The target was large ribosomal subunit protein bL25 from Bacillales: MNRINLEAHPRLNMTKGERNSIRRRGDVPGVVYGKTREPQAIYITEESFKQLRGNGRTLVELTLDGDRISAMVHEVTRDIMNKKPLHIDLHAVNLAEPIHVEIPIFLDGLEAVEKKTNGIIQQQTREVLVKCLPTDVPQFILHNIAALSIGGSVTCGDLTMPSGVTMLSPTDEVVCSVIAAKNAPADTEIEPKEPELVHDTEGKGKNAADKVAR

The starting design was a helical minibinder of 94 residues: GKFDEIKEIIKMFKDAFKDIIDFAKKNPDKVKLTIDLLNILYNAVNDLFYYLFYDFDDYVKDEEDERKKQRYLVALMKLILKIEKLAEEVEKLQ

Predicted structure:
């Protein structure tokens, strides 16, 4: 659909003073590297960098000295306190060669399942490893779970991959499961009633809600 | 608050998508303009998606807020997928 375009310029110096001057302007110092090119020090203009959100592995088109370079964002280093970008690592890619990338998994229908089953959904796997061309990297995998019932689960094999995408994660890896709220982990102790015996033991206690809030 | 603002923006995006569908039906010969409109909406929807996913945690105070965030992320994901599908269909008409 759309590709993010980053405007880059070469850096002549790699000194600390130059990096600080670039950052004071709001620009982002970085490096572009790959199999077929030597590492090159660059900076990304503030205006073009605003298109890039988060630290996701995103395919970008990098404009550098009139050349267009296809690259994946490998890493964006940010200041812990103010979140300003300190450095960006760009990995030049060949659009004809597949890559391995982790894709976030989102569940559609979470509230409907919890209401229908009076249960709790636990998501054990939040990302799936896939193989695809850089142009085919999906932003997310969205899986509808509205049909799940108590004791049901979803595995990676149940996920639908977009066109051109091959899953590498084990197919039997559990993504999420539905458990009954009353079966949630809790320190439940059955208090014996004296002289009551075993014929009527009332179990009671707060279930998963208290443990989840922990 | 911030969640209400996000909800209203998502509604605006859904309405804009419906308007683009109607435009495409009334103007089937204007493929490039339809694709340009879809791209503009797609970029705006993605901007909000990434903002919610990566940059919105300061406004998430409790489990109710986490649930709202998840609901809005799913709504945006569904819209992203619908826009991509329509764009592919429209491009095939060229």
């Amino acid at each position: 659909m759309n590709r993010i375009n980053l405007e880059a310029h070469p850096r002549l110096n790699m000194t600390k003073g130059e990096r600080n001057s670039i950052r004071r302007r709001g620009d982002v110092p970085g490096v572009v590297y790959g199999k077929t090119r030597e590492p090159q020090a660059i900076y990304i203009t503030e205006e073009s960098f605003k298109q890039l959100r988060g630290n996701g592995r995103t395919l970008v088109e990098l404009t550098l000295d009139g050349d267009r370079i296809s690259a994946m964002v490998h890493e964006v280093t940010r200041d812990i306190m103010n979140k300003k970008p300190l450095h960006i690592d760009l990995h030049a890619v060949n659009l004809a060669e597949p890559i391995h990338v982790e894709i976030p998994i989102f569940l559609d229908g979470l509230e409907a399942v919890e209401k229908k089953t009076n249960g709790i959904i636990q998501q054990q796997t939040r990302e799936v490893l896939v193989k695809c061309l850089p142009t085919d990297v999906p932003q997310f995998i969205l899986h509808n779970i509205a049909a799940l019932s108590i004791g049901g689960s979803v595995t990676c094999g149940d996920l639908t991959m977009p066109s051109g995408v091959t899953m590498l994660s084990p197919t039997d890896e559990v993504v999420c499961s539905v458990i009954a709220a009353k079966n949630a982990p809790a320190d439940t102790e059955i208090e014996p009633k004296e002289p009551e015996l075993v014929h009527d033991t009332e179990g009671k206690g707060k279930n998963a809600a208290d443990k989840v809030a922990r | 608050g911030k969640f209400d603002e996000i909800k209203e923006i998502i509604k605006m995006f859904k309405d804009a998508f419906k308007d683009i569908i109607d435009f495409a039906k009334k103007n089937p010969d204007k493929v490039k303009l339809t694709i340009d409109l879809l791209n503009i909406l797609y970029n705006a929807v993605n901007d909000l998606f990434y903002y919610l996913f990566y940059d919105f945690d300061d406004y998430v105070k409790d489990e109710e807020d986490e649930r709202k965030k998840q609901r809005y992320l799913v709504a945006l994901m569904k819209l992203i997928l619908k826009i991509e599908k329509l764009a592919e269909e429209v491009e095939k008409l060229q």

The site centred on a hydrophobic patch formed by the target's strand residues Pro104, Phe106 and Leu142 and its loop residue Phe140. Target Asp108, Glu111 and Glu114 made an acidic flank, while Arg53, Gly54 and Gln139 lay in neighbouring loops.

The binder covered the patch with Phe49 and Phe53 from helix 2 and Val74, Met77, Ile80 and Leu81 from helix 3. Its Arg67, Arg71 and Lys78 formed salt bridges with the acidic flank, and its Tyr42, Asn46 and Tyr50 hydrogen-bonded to target Gln139. All structures and binding effects described here were computed, and none was measured in an experiment.

In the M77W variant, the binder's predicted hold on the target was far weaker than that of the starting design. Binder Met77, on helix 3, had nestled against target Phe106, Phe140 and Leu142. With tryptophan there, the binder could not be placed reliably on the target. A rigid indole was probably too bulky for a space that the flexible methionine had fitted. The starting design remained the current lead.

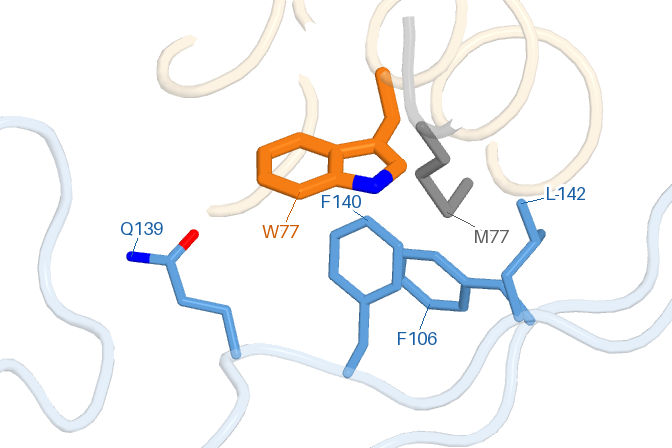
M77W is shown with the old side chain in gray, the new one in orange, and target Phe106, Gln139, Phe140 and Leu142 in blue. In every panel, a dashed line is a polar contact in that particular model; a bond that most other predictions lack is treated as absent in the text.

As a variant of the current lead, Q70H was predicted to be a stronger binder. Binder Gln70, on helix 3, had only grazed target Phe106 and Leu107. Histidine hydrogen-bonded to the backbone of target Leu107 and rested against Leu110, which suggested that a ring offering both a polar nitrogen and a flat face suited this edge of the site. The binder also shifted, bringing its Tyr54 against target Gly56 and taking its Ala87 off target Met1. This design became the current lead.

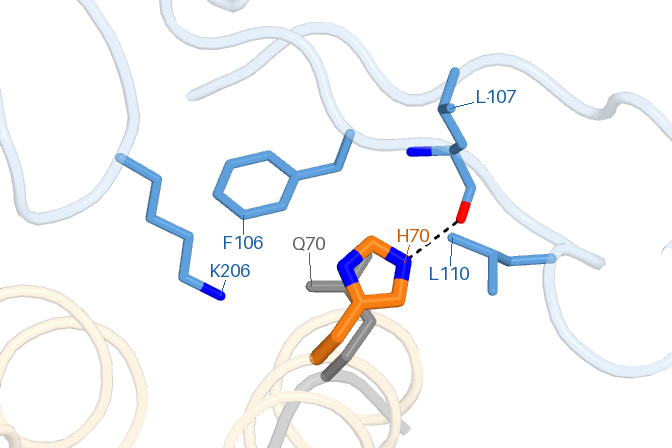
Q70H is shown with target Phe106, Leu107, Leu110 and Lys206.

The modelled outcome of D55S+E84L for engagement of the target was essentially no change. On helix 2, binder Asp55 had brushed target Gly54, and serine made no lasting contact. On helix 3, binder Glu84 had skimmed target Gln139, and leucine only skimmed Met1 instead. Both positions seemed too peripheral to matter much, and the mutations were not kept.

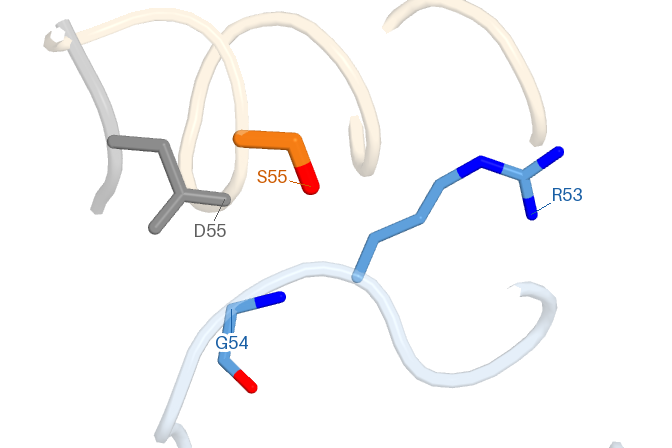
D55S is shown with target Arg53 and Gly54.

The computed affinity conferred by E66D+K69R roughly equalled that of the current lead. Both helix 3 mutations preserved charge, and neither position engaged the target consistently before or after. Neither was carried forward.

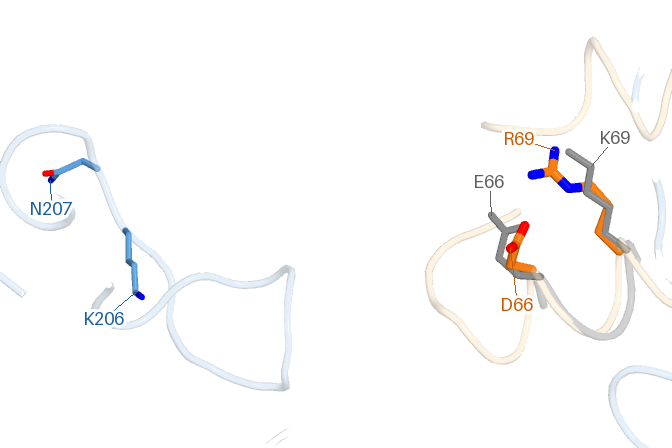
E66D+K69R is shown with target Lys206 and Asn207.

When the binder carried K92A, it was predicted to bind about as strongly as the current lead. Binder Lys92 lay near the end of helix 3 without a stable target contact, and alanine made none either. The lysine was retained.

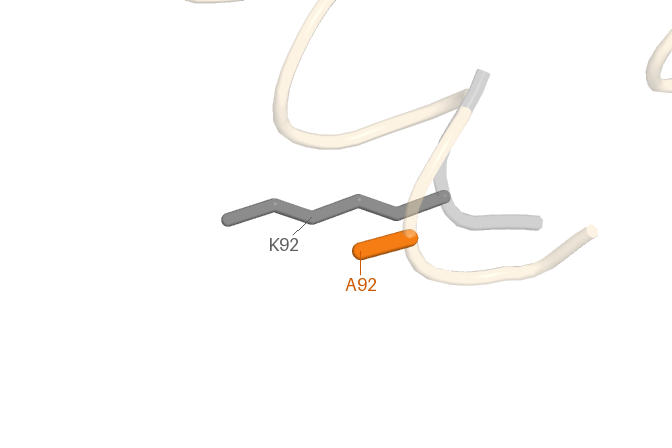
K92A is shown with no target residue near enough to be drawn.

K69R+M77P in the binder was expected to lower affinity for the target. Binder position 69 again stayed out of contact. Pro77 still touched target Phe140 and Leu142 but no longer reached Phe106. Although binder Phe49 picked up that ring, binder His70 lost its hydrogen bond to target Leu107, Val74 left target Leu142, and Tyr50 left target Arg53. Proline was the likelier cause, since it is short and disrupts helical hydrogen bonding, but it was not tested alone. The design was set aside.

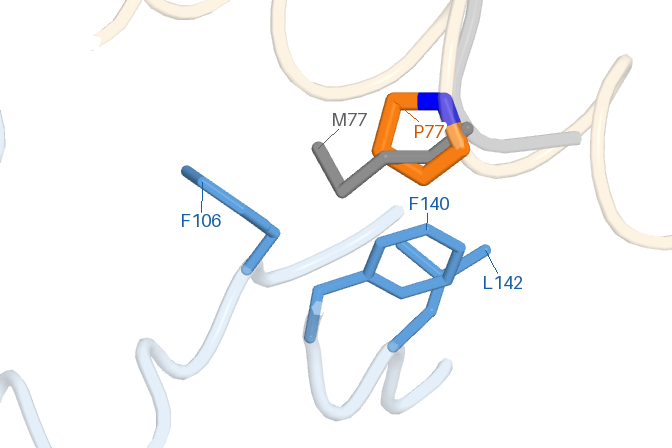
M77P is shown with target Phe106, Phe140 and Leu142.

In the N46L+F53R variant, the binder's modelled hold on the target was stronger. Both mutations lay on helix 2. Binder Asn46 had hydrogen-bonded to target Gln139, whereas leucine leaned on target Arg53, whose side chain offers a hydrocarbon stem beneath its charge. The binder's own new Arg53 kept the phenylalanine's contacts with target Pro104 and Phe106, plausibly because arginine can also lie flat along rings.

The binder settled into a different position, and its Phe49 gained contact with target Phe106. Since the mutations arrived together, neither could be credited alone. Both joined Q70H in the current lead.

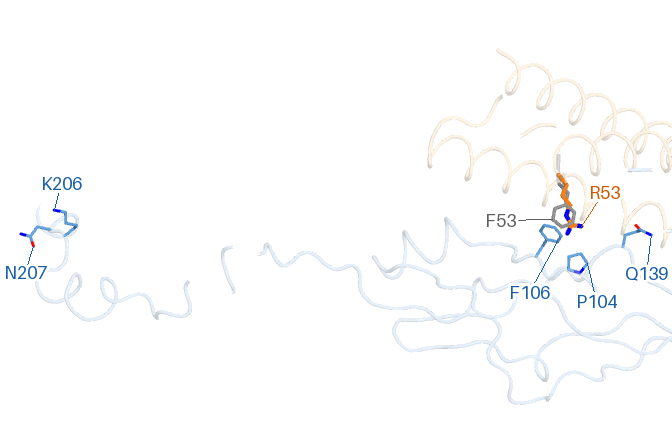
F53R is shown with target Pro104, Phe106, Gln139, Lys206 and Asn207.

As a variant of the current lead, E66K was predicted to be about an equally effective binder. The binder moved on the target, but neither glutamate nor lysine at this helix 3 position formed a persistent contact. Charge there appeared to matter little, and the mutation was dropped.

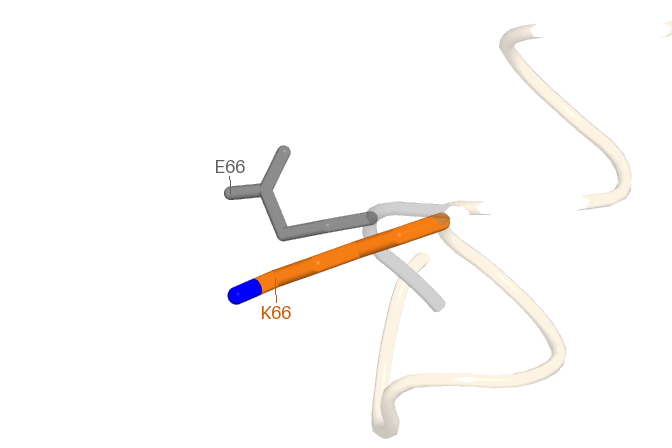
E66K is shown without target residues, none being close enough to draw.

The predicted outcome of L81E for engagement of the target was a loss. Binder Leu81, on helix 3, had sat against target Phe140, and glutamate did the same. The difference was probably chemical: a carboxylate beside a nonpolar ring gives up some of its water and gains little in return. The current lead kept its leucine.

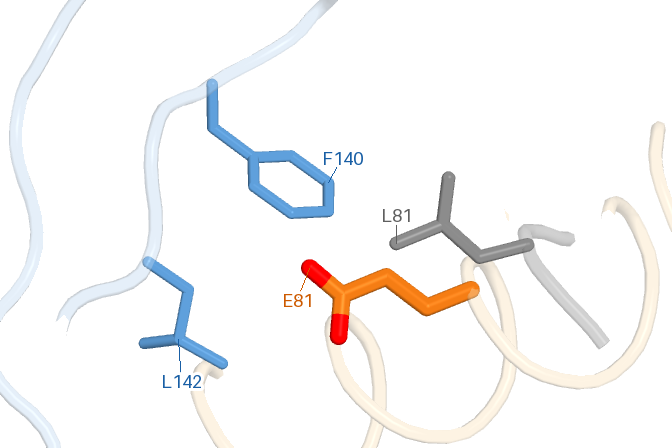
L81E is shown with target Phe140 and Leu142.

The computed affinity conferred by V74A+M77F trailed that of the current lead by a wide margin. Binder Val74 had touched target Asp108 and Leu142, one helical turn from where Met77 met the hydrophobic patch. The variant yielded no trustworthy arrangement of the complex, so its contacts could not be read. Crowding by an aromatic ring at position 77 would agree with the M77W result, although trimming the valine may also have contributed. Both mutations were discarded.

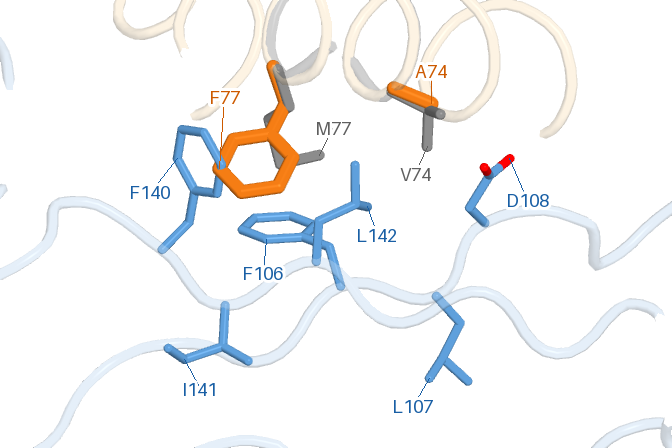
V74A+M77F is laid onto the earlier design's pose, with target Phe106, Leu107, Asp108, Phe140, Ile141 and Leu142.

With N43W, the binder was modelled to bind about as strongly as before. In the current lead, Asn43 on helix 2 hydrogen-bonded to target Arg53. Tryptophan instead lay against target Asn2 and hydrogen-bonded to its backbone. The new interactions apparently only made up for the old one, and the mutation was not adopted.

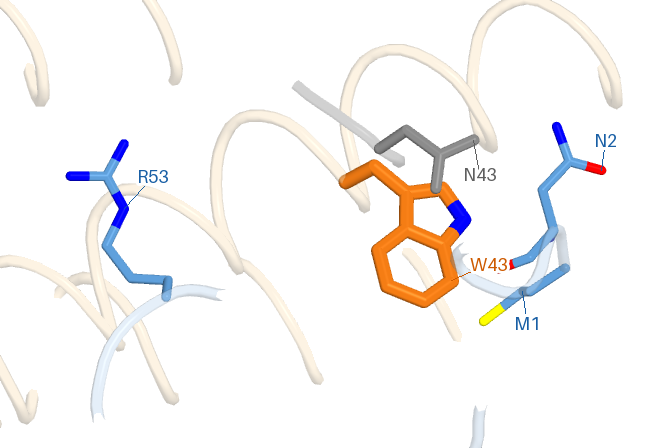
N43W is shown with target Met1, Asn2 and Arg53.

Y54E+A87K in the binder was expected to raise affinity for the target. Binder Tyr54, on helix 2, had rested on target Gly54. Glutamate preserved that contact and added a hydrogen bond to the backbone of target Asn55, in keeping with the ability of carboxylates to accept bonds from exposed loop amides. Binder position 87, on helix 3, had no regular target partner as either alanine or lysine. The contacts therefore pointed to Glu54, though no design separated the mutations. Both were carried into the current lead.

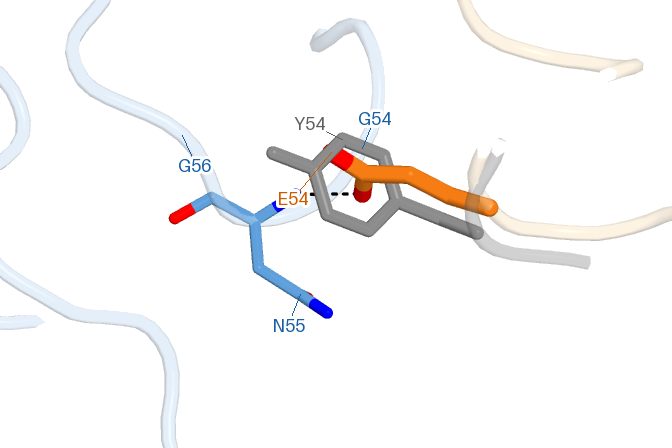
Y54E is shown with target Gly54, Asn55 and Gly56.

In the I6V+M77A variant, the binder's predicted hold on the target was weaker. Binder position 6, on helix 1, was outside the interface with either residue. Alanine at position 77 reached only target Phe140, giving up Phe106 and Leu142. New contacts from binder His70, Leu73 and Lys78 to target Leu107, Phe106 and Asp108, respectively, did not make up the difference. An underfilled patch was the simplest explanation, although an effect of I6V on the binder's fold could not be excluded. The current lead stood.

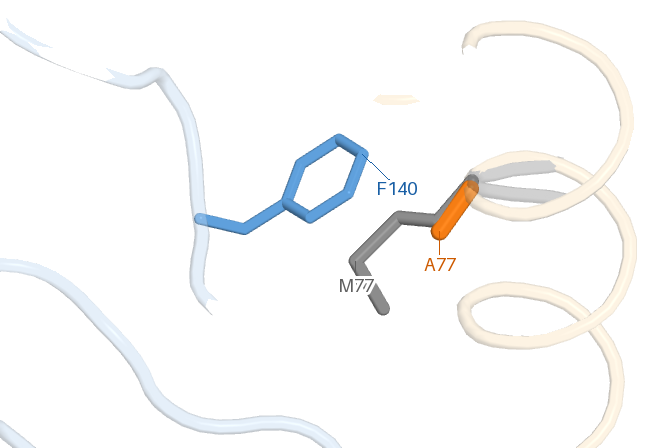
M77A is shown with target Phe140, the old binder having been laid onto the new pose.

As a variant of the current lead, L73F was computed to be a weaker binder. Binder Leu73, on helix 3, had made only glancing contact with target Phe106, and phenylalanine pressed directly against it. However, binder Phe49 and Arg53 both lost that same ring, and binder Asn43 lost its hydrogen bond to target Arg53. The larger side chain seemed to gain its contact at the expense of helix 2, and it was not kept.

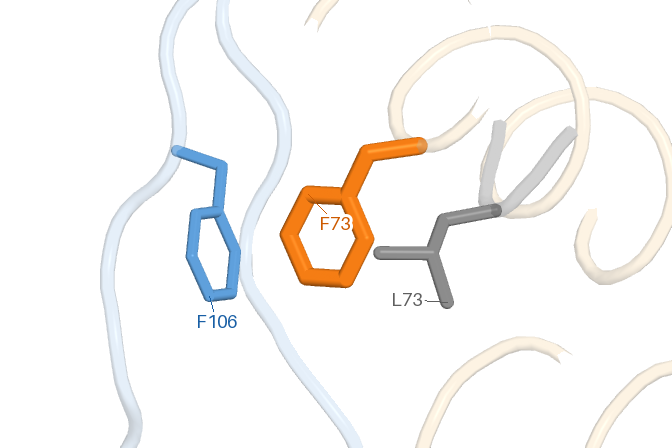
L73F is shown with target Phe106.

The modelled outcome of Y50P+R53E for engagement of the target was a loss. Binder Tyr50 had lain against target Arg53 and Gln139 and hydrogen-bonded to the latter, while proline kept only the Arg53 contact. At binder position 53, arginine had covered target Pro104 and Phe106, but glutamate scarcely reached Phe106.

The binder shifted, and its Glu54 gained packing against target Asn55. Meanwhile, binder Asn43 lost its bond to target Arg53, and binder Leu46 separated from target Arg53 and Gln139. Proline may have distorted helix 2, and glutamate may have covered the nonpolar surface poorly, but their shares could not be distinguished. Neither was retained.

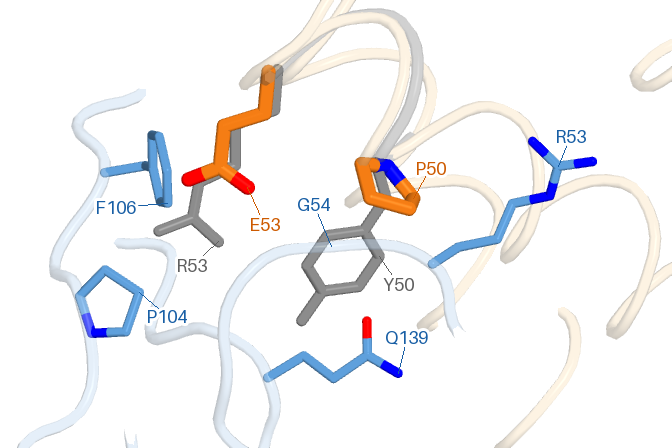
Y50P+R53E is shown with target Arg53, Gly54, Pro104, Phe106 and Gln139.

The predicted affinity conferred by L73W fell far below that of the current lead. Tryptophan lay against target Phe106, which leucine had only brushed. As with L73F, binder Phe49 and Arg53 came off that ring, and binder Asn43 lost its bond to target Arg53. Added packing of binder Arg67 against target Glu111 and binder Leu81 against target Leu142 did not compensate. The larger ring brought the larger penalty, supporting the idea of crowding around target Phe106. Leucine stayed.

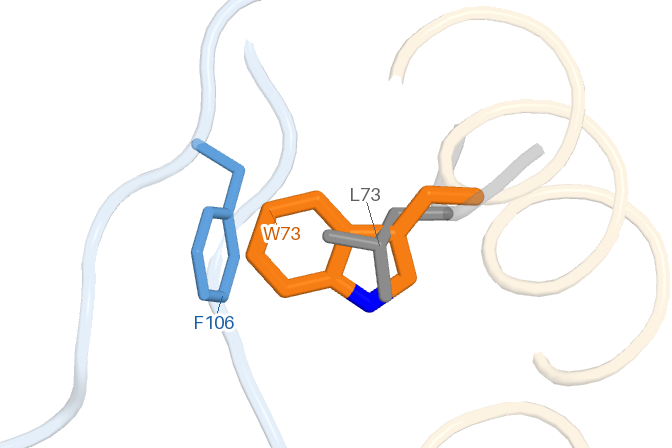
L73W is shown with target Phe106.

When the binder carried M77I, it was predicted to bind less strongly. Like methionine, isoleucine touched target Phe106, Phe140 and Leu142. Binder Asp58 gained a salt bridge with target Lys83, and binder Glu54 and His70 gained packing against target Asn55 and Leu107, respectively. Binder Leu46 lost target Gln139, and binder Phe49 lost target Phe140. These exchanges did not clearly explain the result, though the branched isoleucine may have fitted the patch less comfortably. The mutation was not kept.

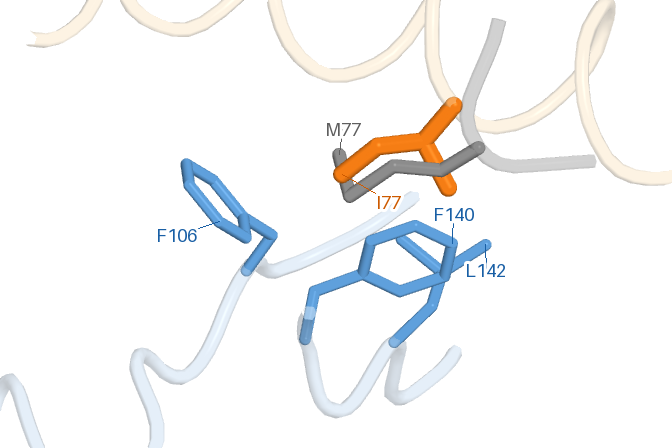
M77I is shown with target Phe106, Phe140 and Leu142.

The best design overall carried N46L+F53R+Y54E+Q70H+A87K, had a confidently modelled interface, and was predicted to bind far better than the starting design. Its sequence was: GKFDEIKEIIKMFKDAFKDIIDFAKKNPDKVKLTIDLLNILYNAVLDLFYYLREDFDDYVKDEEDERKKHRYLVALMKLILKIEKLKEEVEKLQ

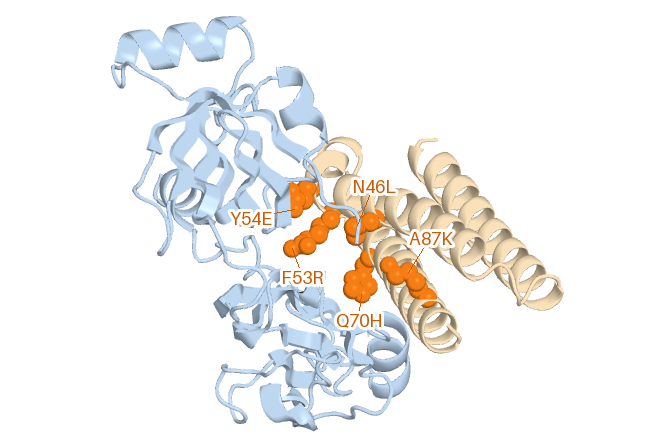
The whole final complex is shown with the target in pale blue, the binder in pale orange, and the side chains that differ from the start as orange spheres.

For this target, the predictions favored closely fitted nonpolar cover over its Phe106, Phe140 and Leu142, supplied by binder Phe49, Val74, Met77, Ile80 and Leu81. Position 77 did best with the long, flexible, unbranched methionine, as every design that replaced it fared worse. Leucine was preferred to glutamate at position 81 and to aromatic residues at position 73.

Around that core, the favored designs reached the target's backbone, through binder His70 at target Leu107 and binder Glu54 at target Asn55. They also set binder Leu46 against target Arg53 and Gln139, and binder Arg53 across target Pro104 and Phe106. Of these mutations, only Q70H was tested alone. The best design further paired binder Tyr50 with target Gln139 through a hydrogen bond, and binder Asp47, Arg71 and Lys78 with target Arg53, Glu111 and Asp108, respectively, through salt bridges that no mutation probed.

The mutations tried at binder positions 43, 55, 66, 69, 84 and 92 offered no evident predicted gain. The predictions argued against aromatic bulk at position 73 or 77, a shortened or branched side chain at 77, a negative charge against target Phe140, and proline within the contacting helices.